# Changing a nanobody at the surface of a DUF1947 protein

The target was a DUF1947 domain-containing protein, or possibly one domain of it, from a Candidatus Bathyarchaeota archaeon. The binder was a 114-residue nanobody, numbered here sequentially along its chain.

Target sequence: MNEIKYRHALKSSERRAFIKRFIEIFNVNIEEIIGGEIEVEVAELREKKTLIIINGRPLFIDYGGNLAPTLLFKELIAHLPKVFVDMGAIPHICNGADIMAPGIVRIEGEFKRGELVSVLDERHGKAIAIARALVDSEVIKSLKRGKVLENIHYVGDTVWKAIFKFLSDGKQKG

Starting nanobody: QVQLVESGGGLVQAGGSLRLSCAASGSGFPIYDMGWYRQAPGKQRELVAAISWIGKTYYADSVKGRFTLSRDNAKNTVYLQMNSLKPEDTAVYYCNVILDDTYWGQGTQVTVSS

Modelled complex:
């Protein structure tokens, strides 16, 4: 029994509010990233998460008033700071574990506590999760233990499965 | 650029089993997310199962519990094991890289007789 309770399209005023919220969080206009006007749908998921569908693509989640890209939004994920984890950490992260300092091999970019990062495997550089920093990137460099990133969205989670449920339902697309 | 070839379809009685294969050529297969789709006559193509590059799976409700998707990265191949087949599973089955709509192969026909 997955996961989408209801969905609806945003009105013009709600769409404009979303675009403004996107700018406040990501400091870019989503219409510039997409290359045109957007139509926005929202779909309520379990666990107080909302899937945000842009031009038929499920590109964001809203979780408790916070906005994060899904692993589908390659264009935005490529602009996030990158945290590479060792291969031993991957099964735990893809089972919902937060990211621990010892599991981090390398960081590309800088970030502050509360900011979003992409979590990548060290071998292929492919994103496996979107996470929120619990400490600044500079602090991580000196830590030997402890949770340093909160796991928001990962390969195989409820959001990931809802994306495929959405894509398998012919009602979403022209 | 990847090329994909489906095989393993055929005619089978209801309750029977088939195993479909999807062989990929080219480099990069180990990092691909792969899906099996099907299209019955007069219907739209639908995703029935997906497997991530790290082995996490998704199944559509209509096949959950009956179909099993697996991958063998050494052979650049994904497999769809289809058990307890029903006449409504009759379709042409296609594999593809998830969300890649630029190329579709000829597929492999699965026909389930009552």
């Amino acid at each position: 029994m997955n996961e989408i309770k209801y969905r609806h399209a945003l009105k013009s005023s709600e769409r404009r509010a979303f675009i403004k919220r996107f700018i406040e969080i990501f400091n870019v206009n989503i219409e510039e990233i997409i290359g045109g006007e957007i139509e926005v749908e929202v779909a309520e998921l379990r666990e107080k998460k909302t899937l945000i569908i842009i031009n038929g693509r499920p590109l964001f989640i809203d979780y408790g008033g916070n906005l994060a890209p899904t692993l589908l939004f390659k264009e935005l994920i490529a602009h996030l700071p990158k945290v590479f984890v060792d291969m031993g950490a991957i099964p735990h992260i893809c089972n919902g574990a937060d990211i621990m300092a010892p599991g981090i091999v390398r960081i590309e970019g800088e970030f502050k506590r509360g900011e979003l990062v992409s979590v990548l495997d060290e071998r292929h550089g492919k994103a496996i999760a979107i996470a929120r920093a619990l400490v600044d990137s500079e602090v991580i460099k000196s830590l030997k233990r402890g949770k340093v990133l909160e796991n928001i969205h990962y390969v195989g989670d409820t959001v990931w499965k809802a994306i495929f449920k959405f894509l398998s339902d012919g009602k979403q697309k022209g | 650029q990847v090329q994909l070839v489906e095989s393993g379809g055929g005619l089978v009685q209801a309750g029977g089993s088939l195993r479909l294969s999807c062989a990929a050529s080219g480099s990069g297969f180990p990092i691909y997310d792969m899906g099996w789709y099907r299209q019955a006559p007069g219907k739209q193509r639908e995703l029935v199962a997906a497997i991530s590059w790290i082995g996490k799976t998704y199944y559509a409700d209509s096949v959950k519990g009956r179909f099993t998707l697996s991958r063998d990265n050494a052979k650049n191949t994904v497999y769809l094991q289809m058990n307890s087949l029903k006449p409504e599973d009759t379709a042409v089955y296609y594999c593809n890289v998830i969300l890649d709509d630029t190329y579709w192969g000829q597929g492999t026909q699965v026909t389930v007789s009552s």

The site combined a helical face of the target (W160, K161, F164, K165, L167 and S168), a neighboring patch (I90, C94 and V155), and strand and loop residues (D121, H124, K126 and I128). All structures were modelled, and each change was judged by a computed assessment of the interface, with nothing measured. Each mutant was built from the best design so far, the incumbent, and compared with it.

## 1. I31→S

I31→S, in CDR1, gave a large predicted gain and became the incumbent. Isoleucine had rested against target H124; serine gave up that contact but kept the backbone hydrogen bond to target K126. Binder W53 now touched H124 and V155, and hydrogen-bonded to D121 instead of simply packing there. The smaller side chain may have left room for the tryptophan to settle.

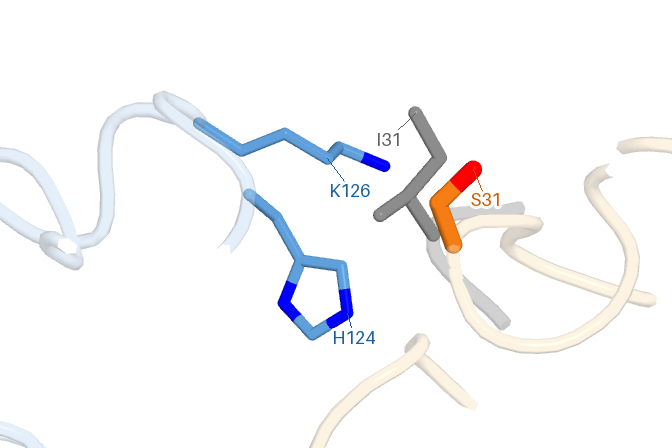
I31→S beside target H124 and K126, with the old side chain gray, the new one orange and target residues blue. Dashes in these pictures mark polar contacts in a single prediction; a bond that most other predictions lack is treated as absent in the text.

## 2. W53→H/Y58→N/L99→F

W53→H/Y58→N/L99→F scored far below the incumbent, and the model could not place it reliably. In CDR2, W53 had spanned the target's D121–I128 region, while Y58 had lain against W160, K161, F164 and K165 and hydrogen-bonded to S168. In CDR3, L99 had touched target L72. Shrinking two aromatics probably sacrificed buried surface, though no single change could be blamed.

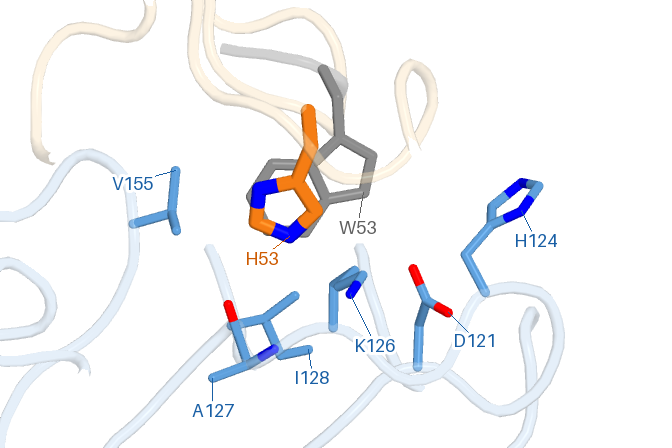
W53→H with target D121, H124, K126, I128 and V155.

## 3. I54→R/I98→T/D100→R

I54→R/I98→T/D100→R was computed to be strongly unfavorable, leaving no dependable pose. Binder I54 had sat against target I90, C94 and V155, and I98 against F164; D100 had no consistent partner. Charged or polar replacements would plausibly suit those nonpolar surfaces poorly, but their effects were not separated.

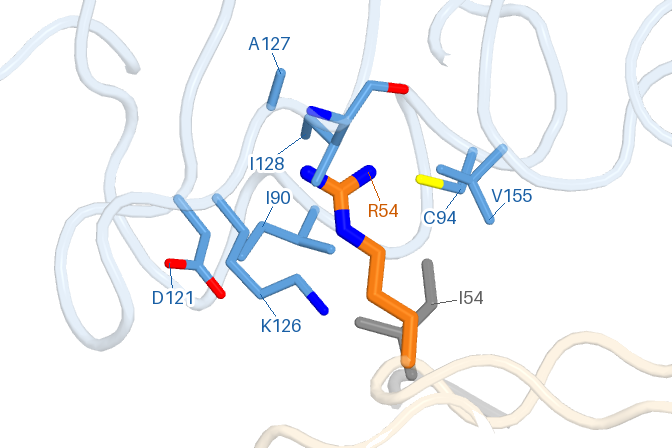
I54→R, laid onto the earlier design's pose, near target I90, C94 and V155.

## 4. W53→F/I54→V/L99→Y

With W53→F/I54→V/L99→Y, predicted affinity rose, and all three changes were carried forward. F53 lacked tryptophan's hydrogen bond to target D121 but still packed against D121, H124, K126 and I128. The shorter V54 kept I90 and V155 while losing C94. Y99 retained L72 and also reached L167. Each position kept its largely hydrophobic character, and the gain belonged to the set.

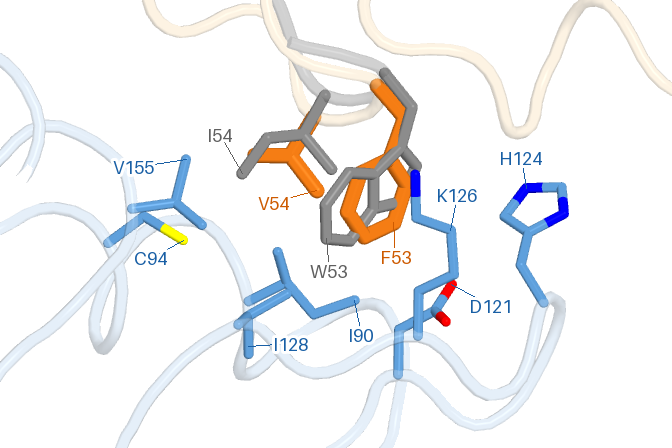
W53→F/I54→V among target I90, C94, D121, H124, K126, I128 and V155.

## 5. F53→L/D101→E

F53→L/D101→E brought a large predicted loss, with no convincing binding mode. F53 had covered target D121, H124, K126 and I128, whereas D101 in CDR3 had no regular contact. Loss of the flat ring was therefore the likelier cause, although this pair could not establish it.

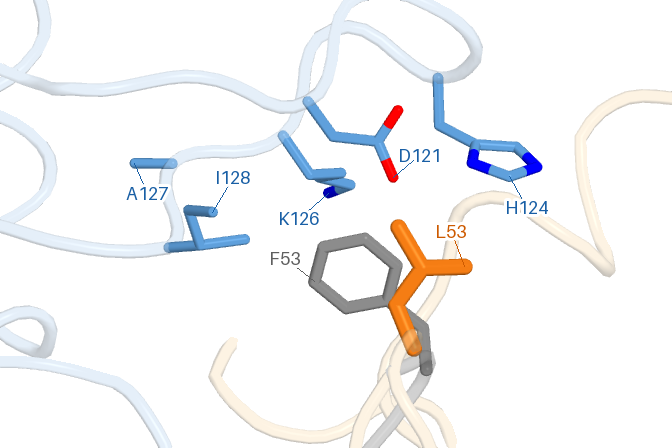
F53→L with target D121, H124, K126, A127 and I128.

## 6. P30→A

P30→A scored about level with the incumbent and was not kept. Proline and alanine each only grazed target H124, so this CDR1 position apparently had little to lose.

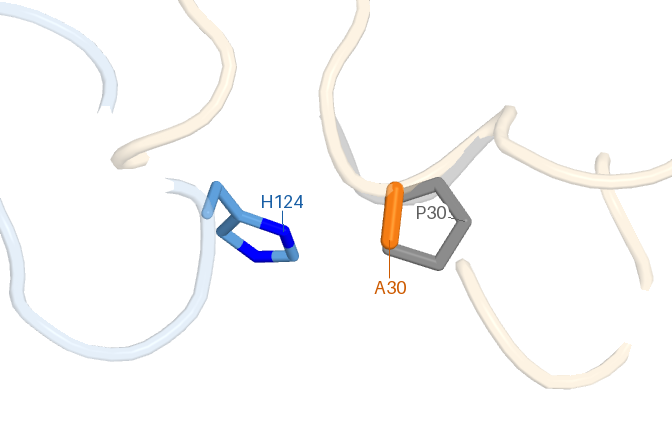
P30→A near target H124.

## 7. Y32→L/Y58→D

Y32→L/Y58→D left predicted affinity essentially unchanged, so the incumbent stayed. L32 lost tyrosine's faint touch on target K126. D58 gave up packing on W160 and K161, kept F164, and formed a salt bridge to K161.

The pose also moved. Binder F53 left target D121 and H124 for I90 and C94, and binder D33 replaced S52 against W160. These gains and losses may have cancelled.

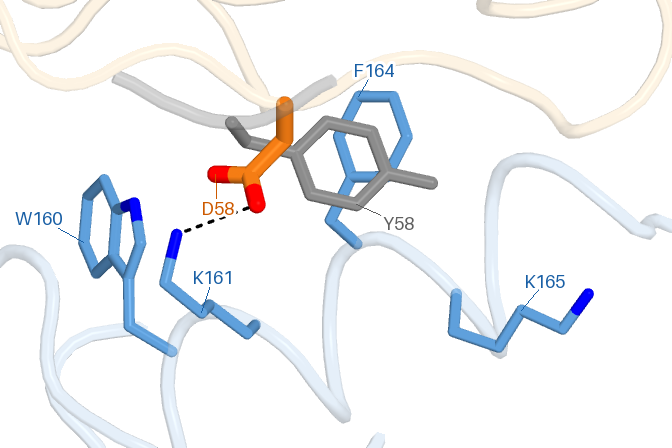
Y58→D with target W160, K161, F164 and K165.

## 8. Y32→L

Y32→L alone made no appreciable predicted difference and was set aside. Both side chains merely brushed target K126, suggesting that this ring contributed little to the incumbent's interface.

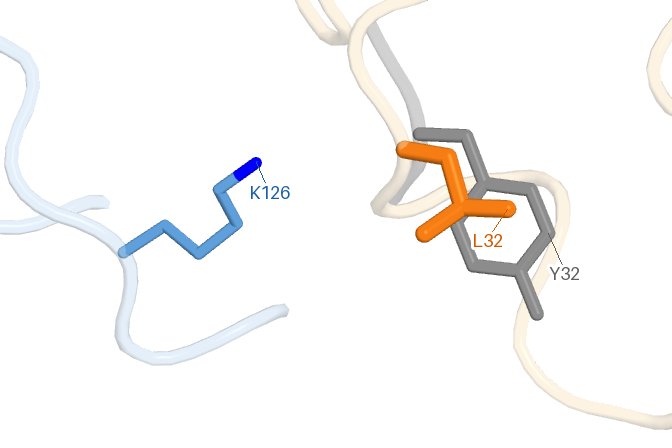
Y32→L near target K126.

## 9. S31→D

S31→D was expected to hurt, and serine stayed. In the incumbent, S31 packed against target H124 and made its backbone hydrogen bond to K126. Aspartate kept both and added a hydrogen bond to H124, so the contacts did not explain the loss. Since isoleucine had also scored below serine, this spot may prefer a small residue; partly burying a charge could have been a further cost.

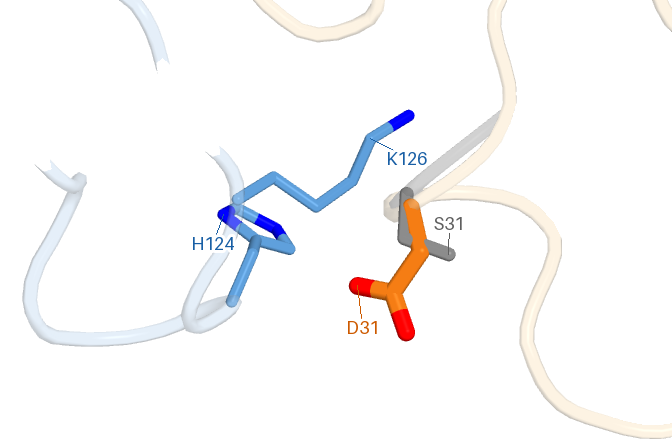
S31→D with target H124 and K126.

## 10. P30→A/Y32→L/Y58→D

P30→A/Y32→L/Y58→D scored below the incumbent and was dropped. A30 still skimmed target H124, L32 had no stable partner, and D58 again paired with K161 while touching F164. Binder Y99 gained target W160, but S52 lost W160, F53 lost H124 and V54 lost I90. P30→A had been neutral alone, yet adding it to the neutral pair of mutant 7 produced a predicted loss, so the effects did not appear additive.

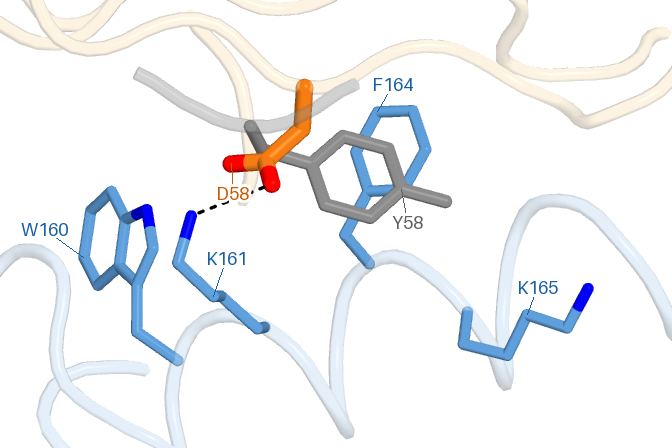
Y58→D, from the triple mutant, with target W160, K161, F164 and K165.

## 11. Y58→D

For Y58→D alone, predicted affinity fell sharply and no trustworthy pose emerged. The change removed a ring that had rested on target W160, K161 and F164. Aspartate had formed a salt bridge there in mutants 7 and 10, so its fate seemed to depend on other binder residues, for reasons the contacts did not reveal.

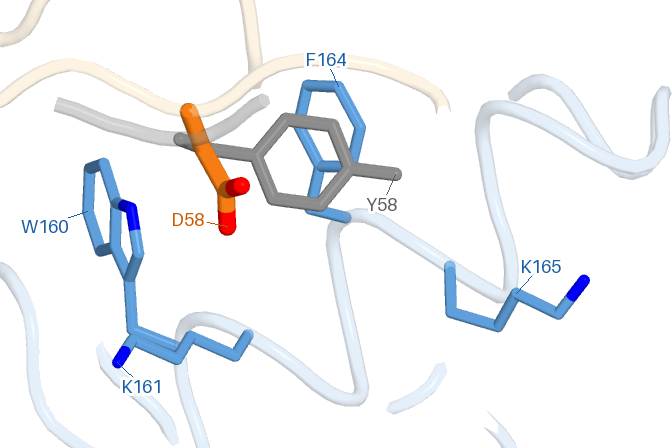
Y58→D as a single change, with target W160, K161, F164 and K165.

## 12. D101→I

D101→I was computed to be roughly neutral and was not retained. Aspartate had lacked a lasting contact, and isoleucine just reached target Q172. Nearby, binder Y99 exchanged target L167 for K74. Tolerance of such different chemistry suggested that position 101 lay at the margin of the interface.

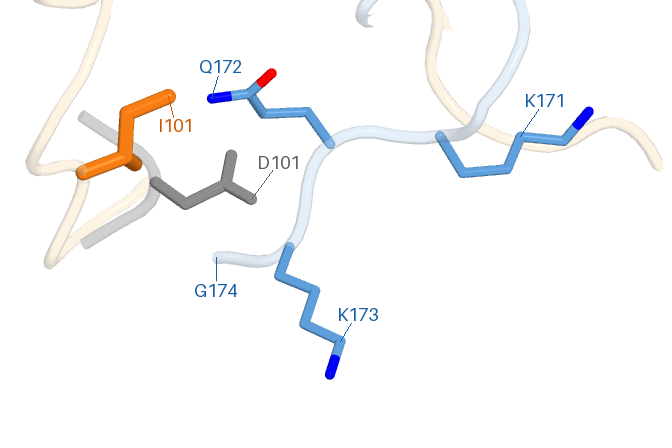
D101→I near target K171, Q172, K173 and G174.

## 13. S31→N/F53→L/Y58→P

S31→N/F53→L/Y58→P was expected to hurt badly, and its placement was uncertain. It enlarged the serine beside target H124, removed the ring against K126 and I128, and removed another against W160 and F164. Proline may also have strained the binder's backbone. Any of these could have contributed.

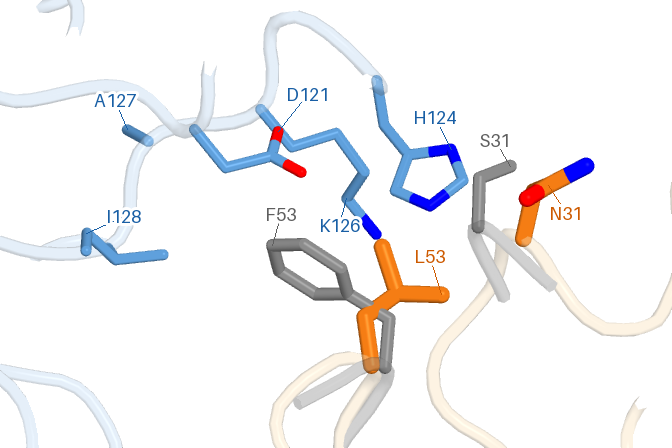
F53→L/S31→N, laid onto the earlier design's pose, with target D121, H124, K126 and I128.

## 14. D33→L/S52→N

A large predicted loss followed D33→L/S52→N, which had no credible docked position. D33, in CDR1, had formed a salt bridge with target K126 that leucine could not make. S52, in CDR2, had fitted against target W160, where asparagine would need more room. Lost charge pairing and crowding were both plausible explanations.

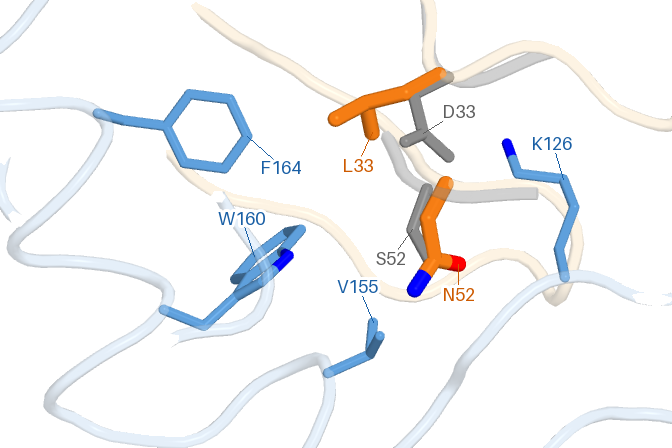
D33→L/S52→N, laid onto the earlier design's pose, with target K126, V155, W160 and F164.

## 15. K56→Y

K56→Y, in CDR2, was computed to be highly unfavorable and yielded no reliable complex. Lysine had run along target C94, V155, G156 and W160 and hydrogen-bonded to the C94 backbone. A rigid ring probably could not imitate that flexible chain with its charged tip.

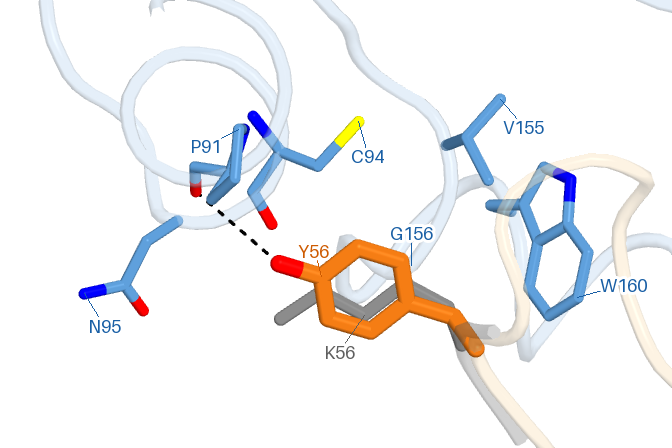
K56→Y with target C94, V155, G156 and W160.

## 16. K56→T

K56→T also scored far below the incumbent. Threonine touched only target G156 and lost the hydrogen bond to C94. The binder shifted: F53 moved from target D121 and H124 to I90 and C94, V54 lost I90, and D33 gained W160. With both a bulky and a short replacement faring poorly, lysine's reach and hydrogen bonding appeared important.

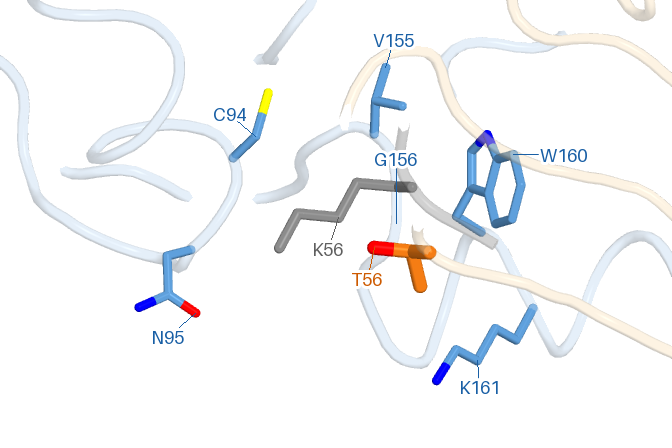
K56→T with target C94, V155, G156 and W160.

## 17. Y58→D/I98→L

Y58→D/I98→L was a predicted gain and became the incumbent. D58 traded tyrosine's broader packing for a salt bridge with target K161, while still touching F164. I98 had packed on F164, but L98 had no persistent contact. Binder Y99 gained a hydrogen bond to the F164 backbone, while F53 lost D121 and H124, and V54 lost I90.

Since Y58→D alone had fared so poorly, I98→L evidently mattered in this combination, perhaps by letting CDR3 reposition Y99. It was never tried by itself.

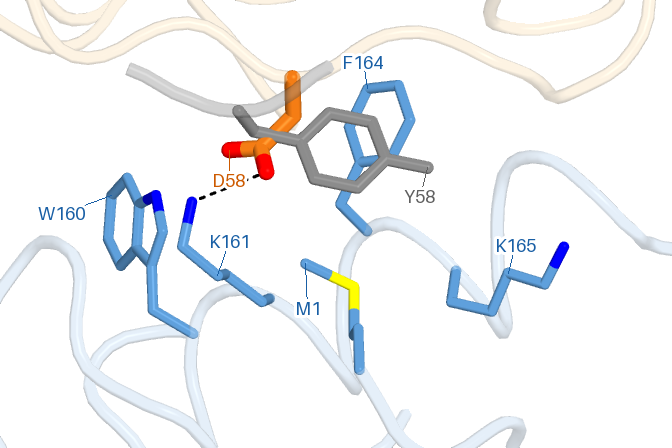
Y58→D, from the pair with I98→L, beside target W160, K161, F164 and K165.

## What the target asked of a binder

Mutant 17 was the best design overall, carrying I31→S/W53→F/I54→V/Y58→D/I98→L/L99→Y. It scored far above the starting nanobody, with a confidently predicted interface.

Final nanobody: QVQLVESGGGLVQAGGSLRLSCAASGSGFPSYDMGWYRQAPGKQRELVAAISFVGKTDYADSVKGRFTLSRDNAKNTVYLQMNSLKPEDTAVYYCNVLYDDTYWGQGTQVTVSS

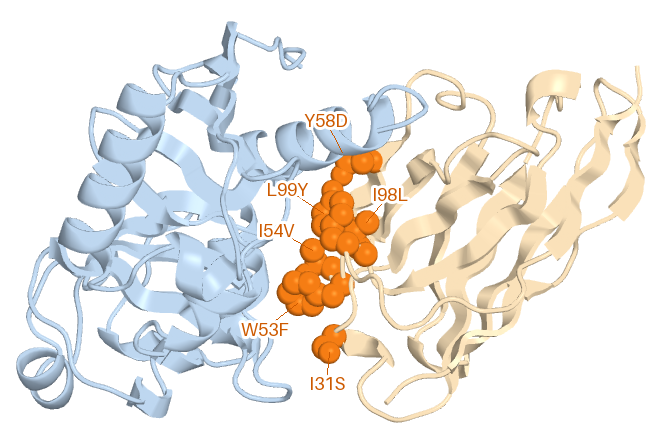
The final complex, with the target pale blue, the binder pale orange and side chains differing from the start shown as orange spheres.

Around target H124, K126 and I128, the predictions favored a small serine at binder position 31, an aspartate at 33 to pair with K126, and a large aromatic at 53. The evidence for the last two came only from combined changes. Beside target C94, they favored lysine at 56, long enough to hydrogen-bond to the backbone.

On the target's helical face, the favored arrangement mixed nonpolar packing with charge pairing. Binder L47 and A50 covered F164, and Y99 lay against L72, I163 and L167 while bonding to the F164 backbone. Binder D58 and D61 met target K161 and K165, although L47, A50 and D61 were never varied. Aspartate at 58 improved the prediction only alongside L98; otherwise tyrosine was the safer choice.

Binder positions 30, 32 and 101 tolerated single changes without predicted benefit. The predictions argued against replacing K56, putting isoleucine or aspartate at 31, or introducing D58 alone. More tentatively, they disfavored shrinking 53 to leucine or histidine, removing the charge at 33, and placing charged or polar residues at 54 and 98.